The target is flavin reductase (NADPH).

Target sequence: MAVKKIAIFGATGRTGLTALAQAVQAGYEVTVLVRDASRLPPEGPQPAHVVVGDVLNAADVDKTVAGQDAVIVLLGTRNDLSPTTVMSEGTRNIVMAMKAHGVDKVVACTSAFLLWDPSKVPPHLQAVTNDHIRMHKVLQESGLKYVAVMPPHIGDQPLTGAYTVTLDGRGPSRVISKHDLGHFMLSCLTTDKYNGHCTYPSHQYD

Starting binder sequence: SPDEAFDRELDRLMDRPEFAEFLRRSIRRMARRLGRPGRLTYEEAVSAFFIALDRFAAQRGVKAFPFA

Backbone model:
Amino acid sequence: MAVKKIAIFGATGRTGLTALAQAVQAGYEVTVLVRDASRLPPEGPQPAHVVVGDVLNAADVDKTVAGQDAVIVLLGTRNDLSPTTVMSEGTRNIVMAMKAHGVDKVVACTSAFLLWDPSKVPPHLQAVTNDHIRMHKVLQESGLKYVAVMPPHIGDQPLTGAYTVTLDGRGPSRVISKHDLGHFMLSCLTTDKYNGHCTYPSHQYD
Amino acid sequence: SPDEAFDRELDRLMDRPEFAEFLRRSIRRMARRLGRPGRLTYEEAVSAFFIALDRFAAQRGVKAFPFA
Repeated sequence: MAVKKIAIFGATGRTGLTALAQAVQAGYEVTVLVRDASRLPPEGPQPAHVVVGDVLNAADVDKTVAGQDAVIVLLGTRNDLSPTTVMSEGTRNIVMAMKAHGVDKVVACTSAFLLWDPSKVPPHLQAVTNDHIRMHKVLQESGLKYVAVMPPHIGDQPLTGAYTVTLDGRGPSRVISKHDLGHFMLSCLTTDKYNGHCTYPSHQYD
Repeated sequence: SPDEAFDRELDRLMDRPEFAEFLRRSIRRMARRLGRPGRLTYEEAVSAFFIALDRFAAQRGVKAFPFA
């Protein structure tokens, strides 16, 4: 298994930045799609290629996916909790580009609210959770080798590499750090173990 | 099992109307502290939810430990 070239969508978000840095440090040839290149830190590990564009633009996504071995998806909302389709429509563009270019491995992050009882979703989070549900369905129906990453609360604790991965939304805690989440998503590139599964990474931090 | 009992207790707490108000106040406080009244990012709102639930549970003597 020879994943060397990867695209990271959502690379300028909290988890995206650490996933990008870890991917470059691990030796991946990383391509990112960013709306504004100035949001990439000027210091530290740099992506090999930067596409300036929008995940909602099919041509920009196509350029980003072409020639990749795998795709990491860490899309977020555009600013608030209002109804949105950005993540699902962006993901639809990613899936279409992947099929067009023969790229079949995707590791994509949504939320543990997709694993837990739907009645537990607080009203303020329902609109974004609905878009995560749509995103997940797009990926499930794609026929791609999809690892569904469904984290709990994402914290700022240091990288440990010691998190537990379960498939049912039950684990040692309700927290995963952004660094451990990025680490887990990259680890999925070198194994088929989680293909087609929903995964719940969590860790009991000190 | 103990884990199922703990999950049921969290479910009961989340269904209480005073939790909904407690959560709304917690969200407003966080938004004001961050200088963005009435608007949180998704990640901030998720964080506020879990912090509020842990505090609400603790005030009522419910163990705040996550699943074992």

Nothing here comes from a binding experiment: every structure and outcome is a prediction.

## Design 1: F65S

What happens when F65S removes an aromatic ring from a binder loop? The predicted stability of the complex stays about the same. Neither Phe65 nor Ser65 keeps hold of the target, so there seems little to lose. The starting binder remains the parent sequence, the one on which new mutations are made.

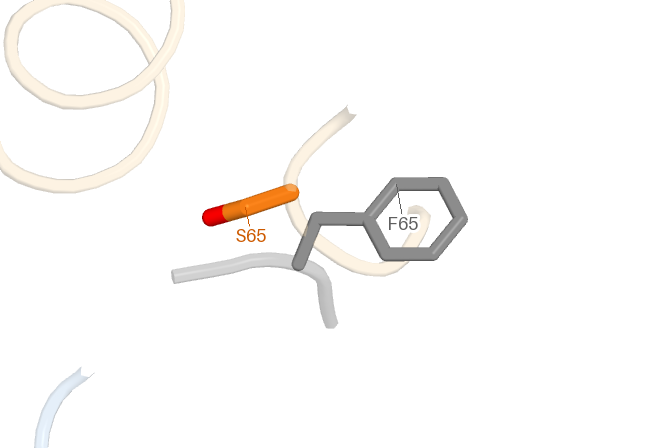
F65S, with the old side chain gray and the new one orange; target residues are blue in close-ups, but none is near enough here. In every panel, a dashed line is a polar contact in that particular model; a bond that most other predictions lack is treated as absent in the text.

## Design 2: A45L

Does a larger side chain in the binder's third helix, A45L, help? The mutation is predicted to destabilize the complex. Leu45 keeps alanine's contact with target Leu81 and adds Leu125, but binder Ile27 loses target His124. The extra bulk may nudge the neighbouring helix away, and Ala45 stays.

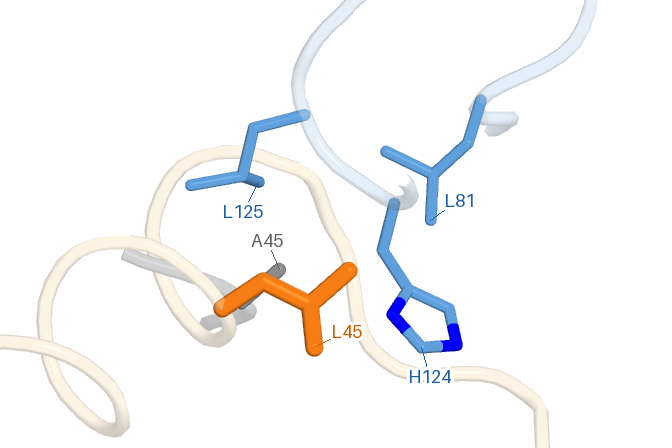
A45L beside target Leu81, His124 and Leu125.

## Design 3: M14V, I27E, A64T

How do M14V in the first helix, I27E in the second and A64T in a loop fare together? They are predicted to stabilize the complex. Val14 keeps methionine's contact with target Lys120 and adds Trp116. Glu27 lies against target His124 as isoleucine does, but its carboxylate also forms a hydrogen bond. Where Ala64 has no lasting partner, Thr64 hydrogen-bonds to target Arg174 through both backbone and side chain. Any of these could contribute, and all three enter the parent sequence.

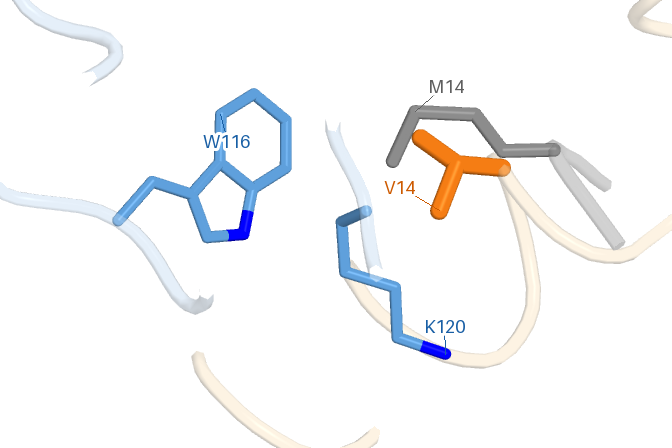
M14V with target Trp116 and Lys120.

## Design 4: L40Y, T41H, I51E

What comes of combining the loop mutations L40Y and T41H with I51E in the third helix? The set is predicted to destabilize the complex and is dropped. Binder position 40 still only grazes the target, and position 41 still meets target Asn79. Glu51, however, loses isoleucine's contact with target His153, suggesting that a nonpolar side chain suits that spot better.

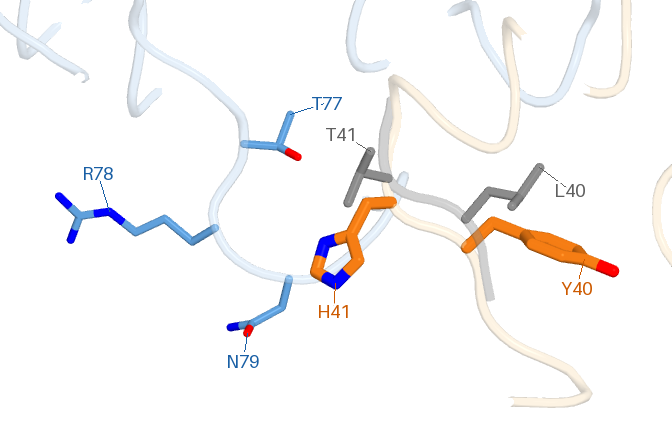
L40Y and T41H near target Thr77, Arg78 and Asn79.

## Design 5: F50H

Can one ring replace another in the third helix, as in F50H? This swap is predicted to destabilize the complex. Phe50 nestles among target Ala112, Trp116, Pro152 and Arg174. His50 touches target His153 and hydrogen-bonds to Arg174, but gives up the other partners. The new bond apparently cannot repay the lost hydrophobic packing, so Phe50 stays.

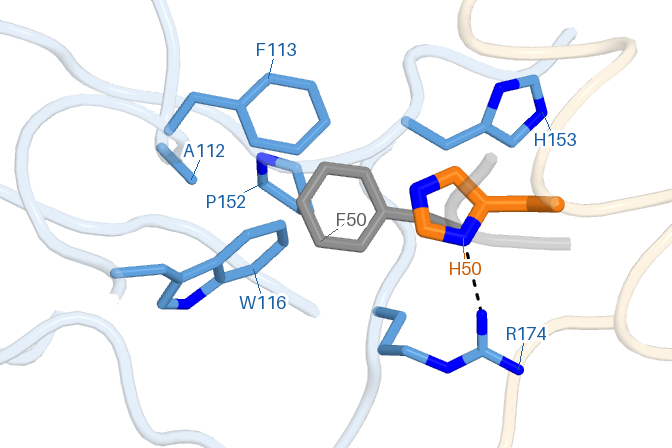
F50H among target Ala112, Phe113, Trp116, Pro152, His153 and Arg174.

## Design 6: E43Q

Does it matter if E43Q removes a charge from the third helix? Predicted stability is essentially unchanged. Gln43 loses the salt bridge to target Arg14 but, being similar in shape to glutamate, still rests against target Ile154. The bridge seems to add little net benefit. The parent sequence keeps Glu43.

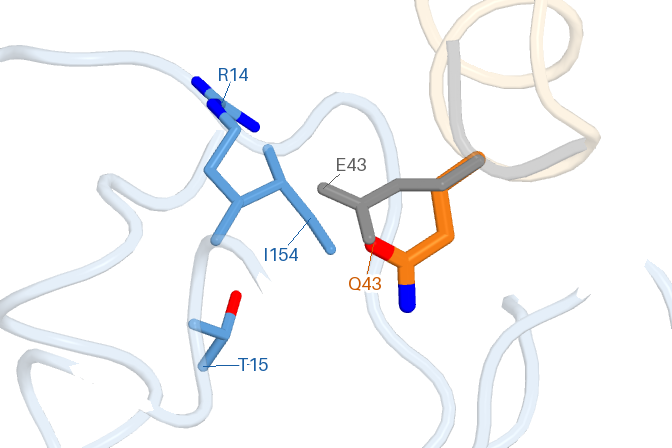
E43Q with target Arg14, Thr15 and Ile154.

## Design 7: F6H, F50Q

What if F6H and F50Q make two helical positions polar? The pair is predicted to destabilize the complex greatly and is discarded. His6 loses phenylalanine's contact with target Arg170. Gln50, like histidine before it, meets target His153 and Arg174 but leaves Ala112, Trp116 and Pro152. Binder Asp11 also loses its salt bridge to target Lys120 and sits near the like-charged Asp117, which may add to the cost.

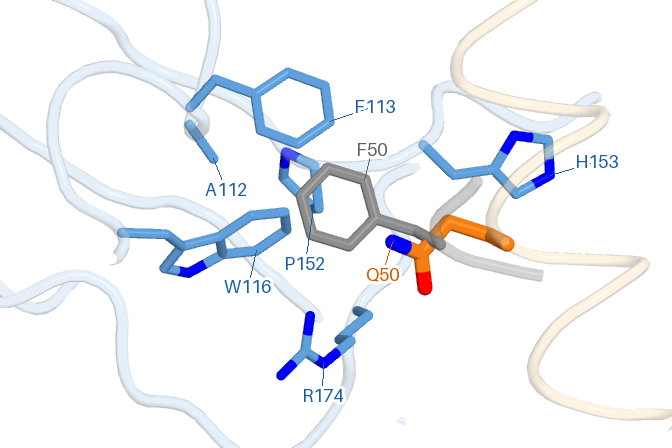
F50Q among target Ala112, Phe113, Trp116, Pro152, His153 and Arg174.

## Design 8: R33Y

How does the complex respond to R33Y in the second helix? The mutation is predicted to destabilize it, so Arg33 stays. Neither side chain engages the target consistently. Binder Asp11 and Phe67 lose target Lys120 and Thr164, respectively, but they also do so in the neutral E43Q design, so the contacts leave this result unexplained.

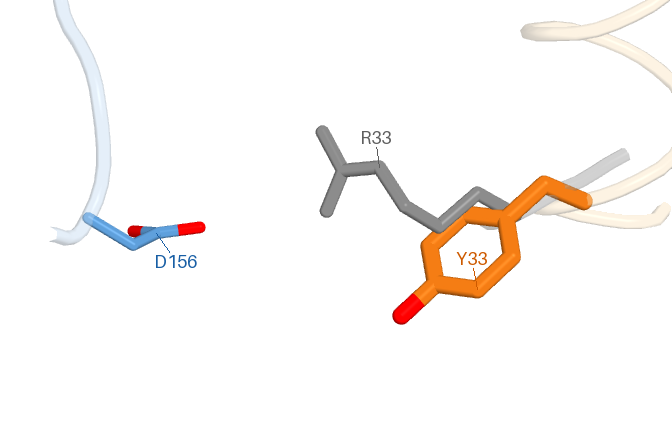
R33Y with target Asp156.

## Design 9: F49W, P66Y, F67Q

What follows from F49W in the third helix plus P66Y and F67Q in the binder's tail? Together they are predicted to destabilize the complex severely. Despite its size, Trp49 keeps only target Phe113 and Pro122, losing Trp116. Binder position 66 trades target Arg170 for Gly171. Phe67 lies across target Thr164, Thr166, Gly171 and Pro172, whereas Gln67 merely brushes Pro172 and Gln204. Losing either phenylalanine could matter, and none of the mutations is kept.

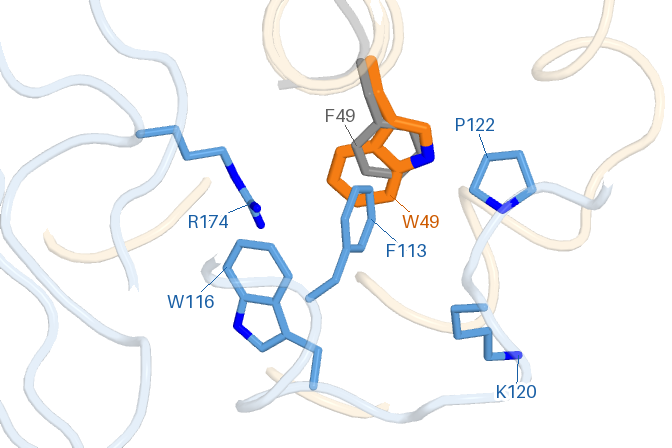
F49W with target Phe113, Trp116, Lys120, Pro122 and Arg174.

## Design 10: S47T, L53Y

Do S47T and L53Y suit the third helix? They are predicted to destabilize the complex and are left behind. Ser47 hydrogen-bonds to target His153 and the backbone of Ile154. Thr47 still touches the histidine but makes neither bond, perhaps because its methyl group turns the hydroxyl aside. Tyr53 contacts target Arg174 just as leucine does, though it may share the blame.

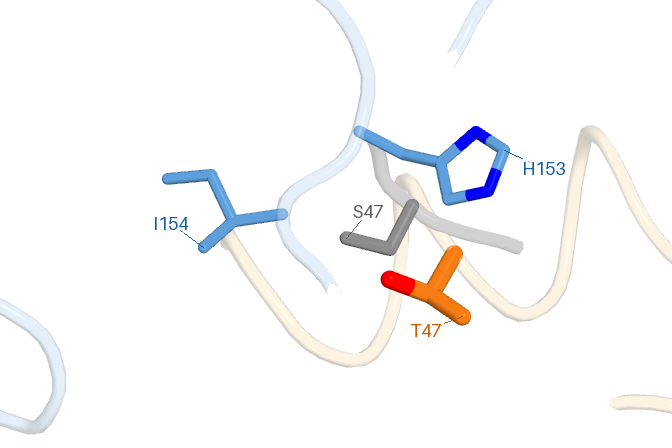
S47T beside target His153 and Ile154.

## Design 11: D7F

What does D7F, an acid-to-aromatic change in the first helix, do? It is predicted to stabilize the complex. Asp7 forms a salt bridge with target Arg170; Phe7 leans against that arginine instead, while binder Glu4 takes over the bridge. Arginine offers a flat face and a hydrocarbon stem as well as a charge, so it can plausibly serve both partners. Phe7 joins the parent sequence.

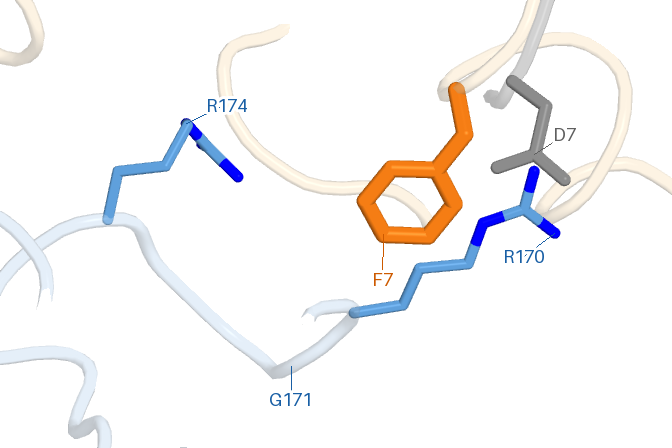
D7F near target Arg170, Gly171 and Arg174, with the old binder overlaid on the new pose.

## Design 12: E27K, R36E, F50A

How do two charge reversals, E27K and R36E, combine with F50A? They are predicted to destabilize the complex strongly and are not retained. Lys27 loses glutamate's hydrogen bond to target His124, and binder position 36, previously free, only skims target Asn79. Ala50 touches target His153 but none of phenylalanine's partners. This fits the earlier losses at that position, although its share is not isolated here.

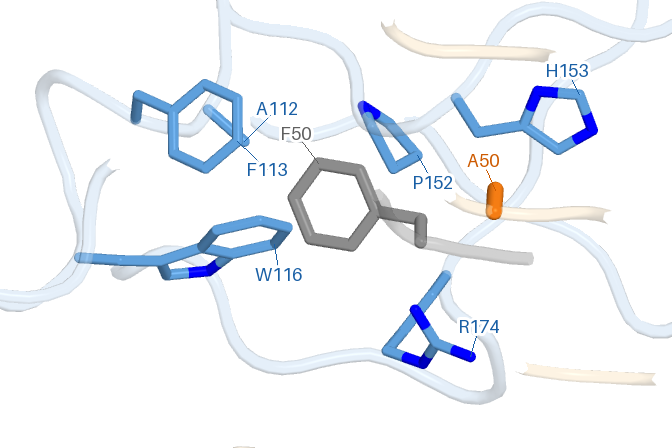
F50A among target Ala112, Phe113, Trp116, Pro152, His153 and Arg174.

## Design 13: A31G, F65S

What happens when F65S returns alongside A31G in the second helix? This pair is predicted to stabilize the complex and enters the parent sequence. Phe65 only grazes target Arg174, whereas Ser65 hydrogen-bonds to the backbone of target Pro172. Binder position 31 has no lasting contact either way. Since F65S is neutral in the starting binder, the neighbouring Thr64 may now position the serine, or Gly31 may help indirectly.

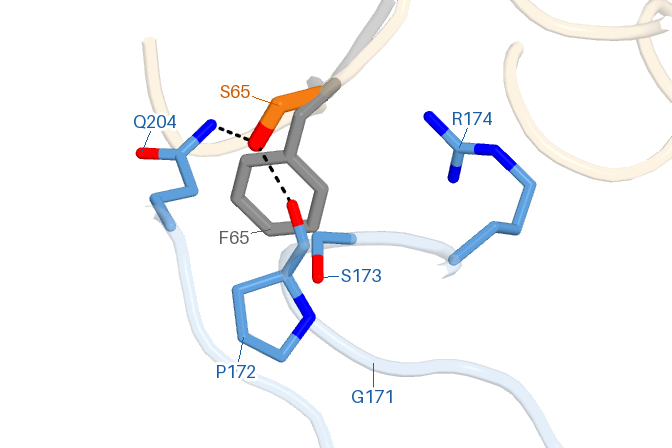
F65S with target Gly171, Pro172, Ser173, Arg174 and Gln204.

## Design 14: T64L, S65H

How do larger residues, T64L and S65H, fare in this loop? They are predicted to destabilize the complex. Leu64 preserves the backbone hydrogen bond to target Arg174, but His65 loses serine's bond to target Pro172. The binder shifts, and its Glu4 and Phe7 both leave target Arg170. The small polar pair may help set the pose, and it stays.

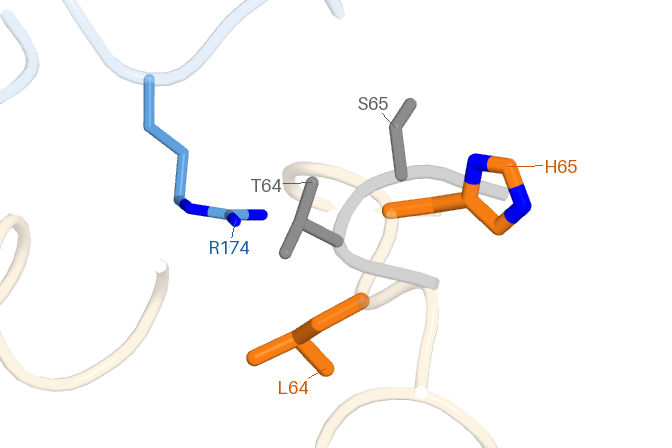
T64L and S65H near target Arg174, with the old binder overlaid on the new pose.

## Design 15: E27Y, E43W, S47H

What if E27Y, E43W and S47H put rings at three polar positions? The combination is predicted to destabilize the complex sharply and is set aside. In the parent sequence, these positions make polar interactions with target His124, Arg14 and His153, respectively. The mutant cannot be placed reliably on the target, so crowding and lost hydrogen bonds are only possible explanations.

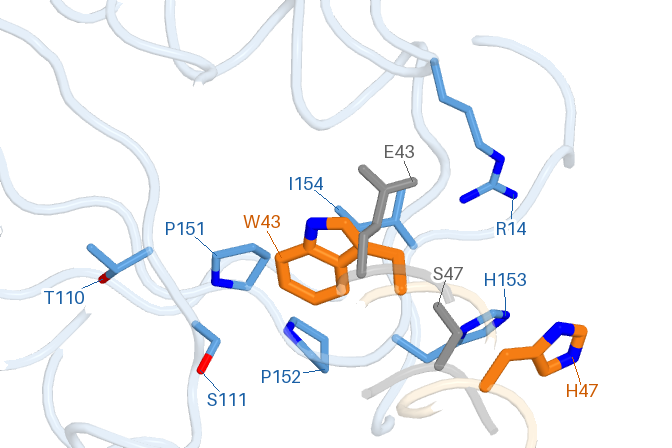
E43W and S47H with target residues including Arg14, Ser111, His153 and Ile154.

## Design 16: F7M, V14M, A68L

Do the nonpolar swaps F7M, V14M and A68L make a difference? They are predicted to destabilize the complex greatly, so the parent sequence stands. Met14 keeps valine's target partners, Trp116 and Lys120, and binder position 68 remains unengaged. Met7 meets target Trp116 instead of Arg170, and binder Asp3 replaces Glu4 in the salt bridge to that arginine. Losing the ring at position 7 is a plausible cause, but is not tested alone.

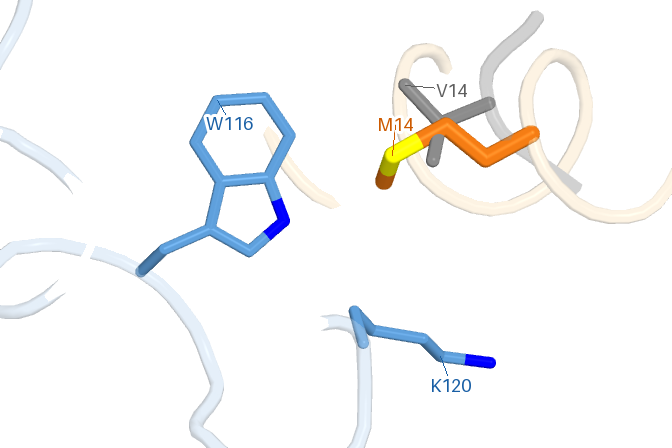
V14M with target Trp116 and Lys120.

## Design 17: F7V, L23F, A45Q

What about one mutation in each helix: F7V, L23F and A45Q? The trio is predicted to destabilize the complex and is not adopted. Each position keeps its target partners: Arg170 for Val7, Pro122 and His124 for Phe23, and Leu81 and Leu125 for Gln45. Elsewhere, binder Glu4 loses its salt bridge, Asp11 its backbone hydrogen bond to target Lys120, and Glu27 its packing against target His124. The altered shapes may unsettle these neighbours.

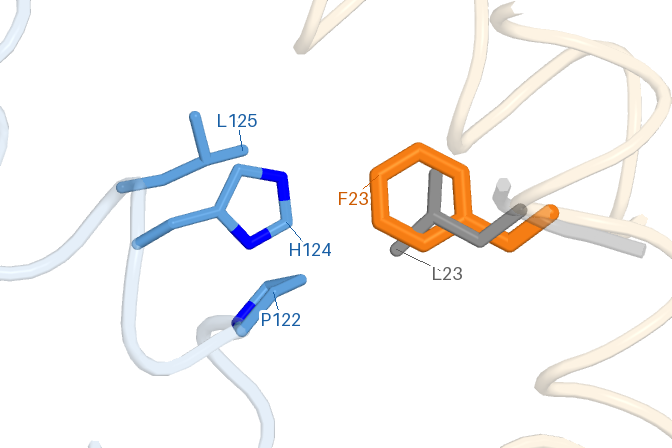
L23F beside target Pro122, His124 and Leu125.

## What the predictions favor

Design 13 is the best overall. Relative to the start, its mutations D7F, M14V, I27E, A31G, A64T and F65S are together predicted to stabilize the complex greatly.

Final binder sequence: SPDEAFFRELDRLVDRPEFAEFLRRSERRMGRRLGRPGRLTYEEAVSAFFIALDRFAAQRGVKTSPFA

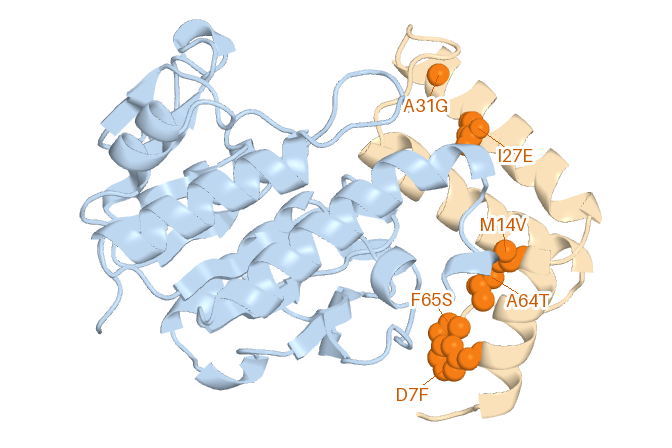
The final complex, with the target pale blue, the binder pale orange and side chains that differ from the start as orange spheres.

The binder's third helix carries the core of the confidently modelled interface. The predictions favor Phe50 against target Ala112, Phe113, Trp116, Pro152 and Arg174, with binder Phe49 beside it on target Phe113, Trp116 and Pro122. Binder Tyr42, never mutated, sits among target Thr77, Leu81, Val128, Thr129 and His132. Small side chains are preferred nearby: Ala45 against target Leu81 and Leu125, and Ser47 for hydrogen bonds to target His153 and Ile154.

Around this core, the predictions favor an aromatic ring at binder position 7 and an acid at 4, both facing target Arg170. With support only from combined mutations, they also favor a compact nonpolar Val14 by target Trp116 and Lys120, a hydrogen-bonding Glu27 at target His124, and small polar residues at binder positions 64 and 65, by target Arg174 and Pro172.

The charge at binder position 43 appears dispensable. The predictions argue against smaller or polar residues at 50, added bulk at 45 and, for unclear reasons, tyrosine at 33. More tentatively, they discourage enlarging Ser47 or Phe49, or making Ile51 or Phe67 polar.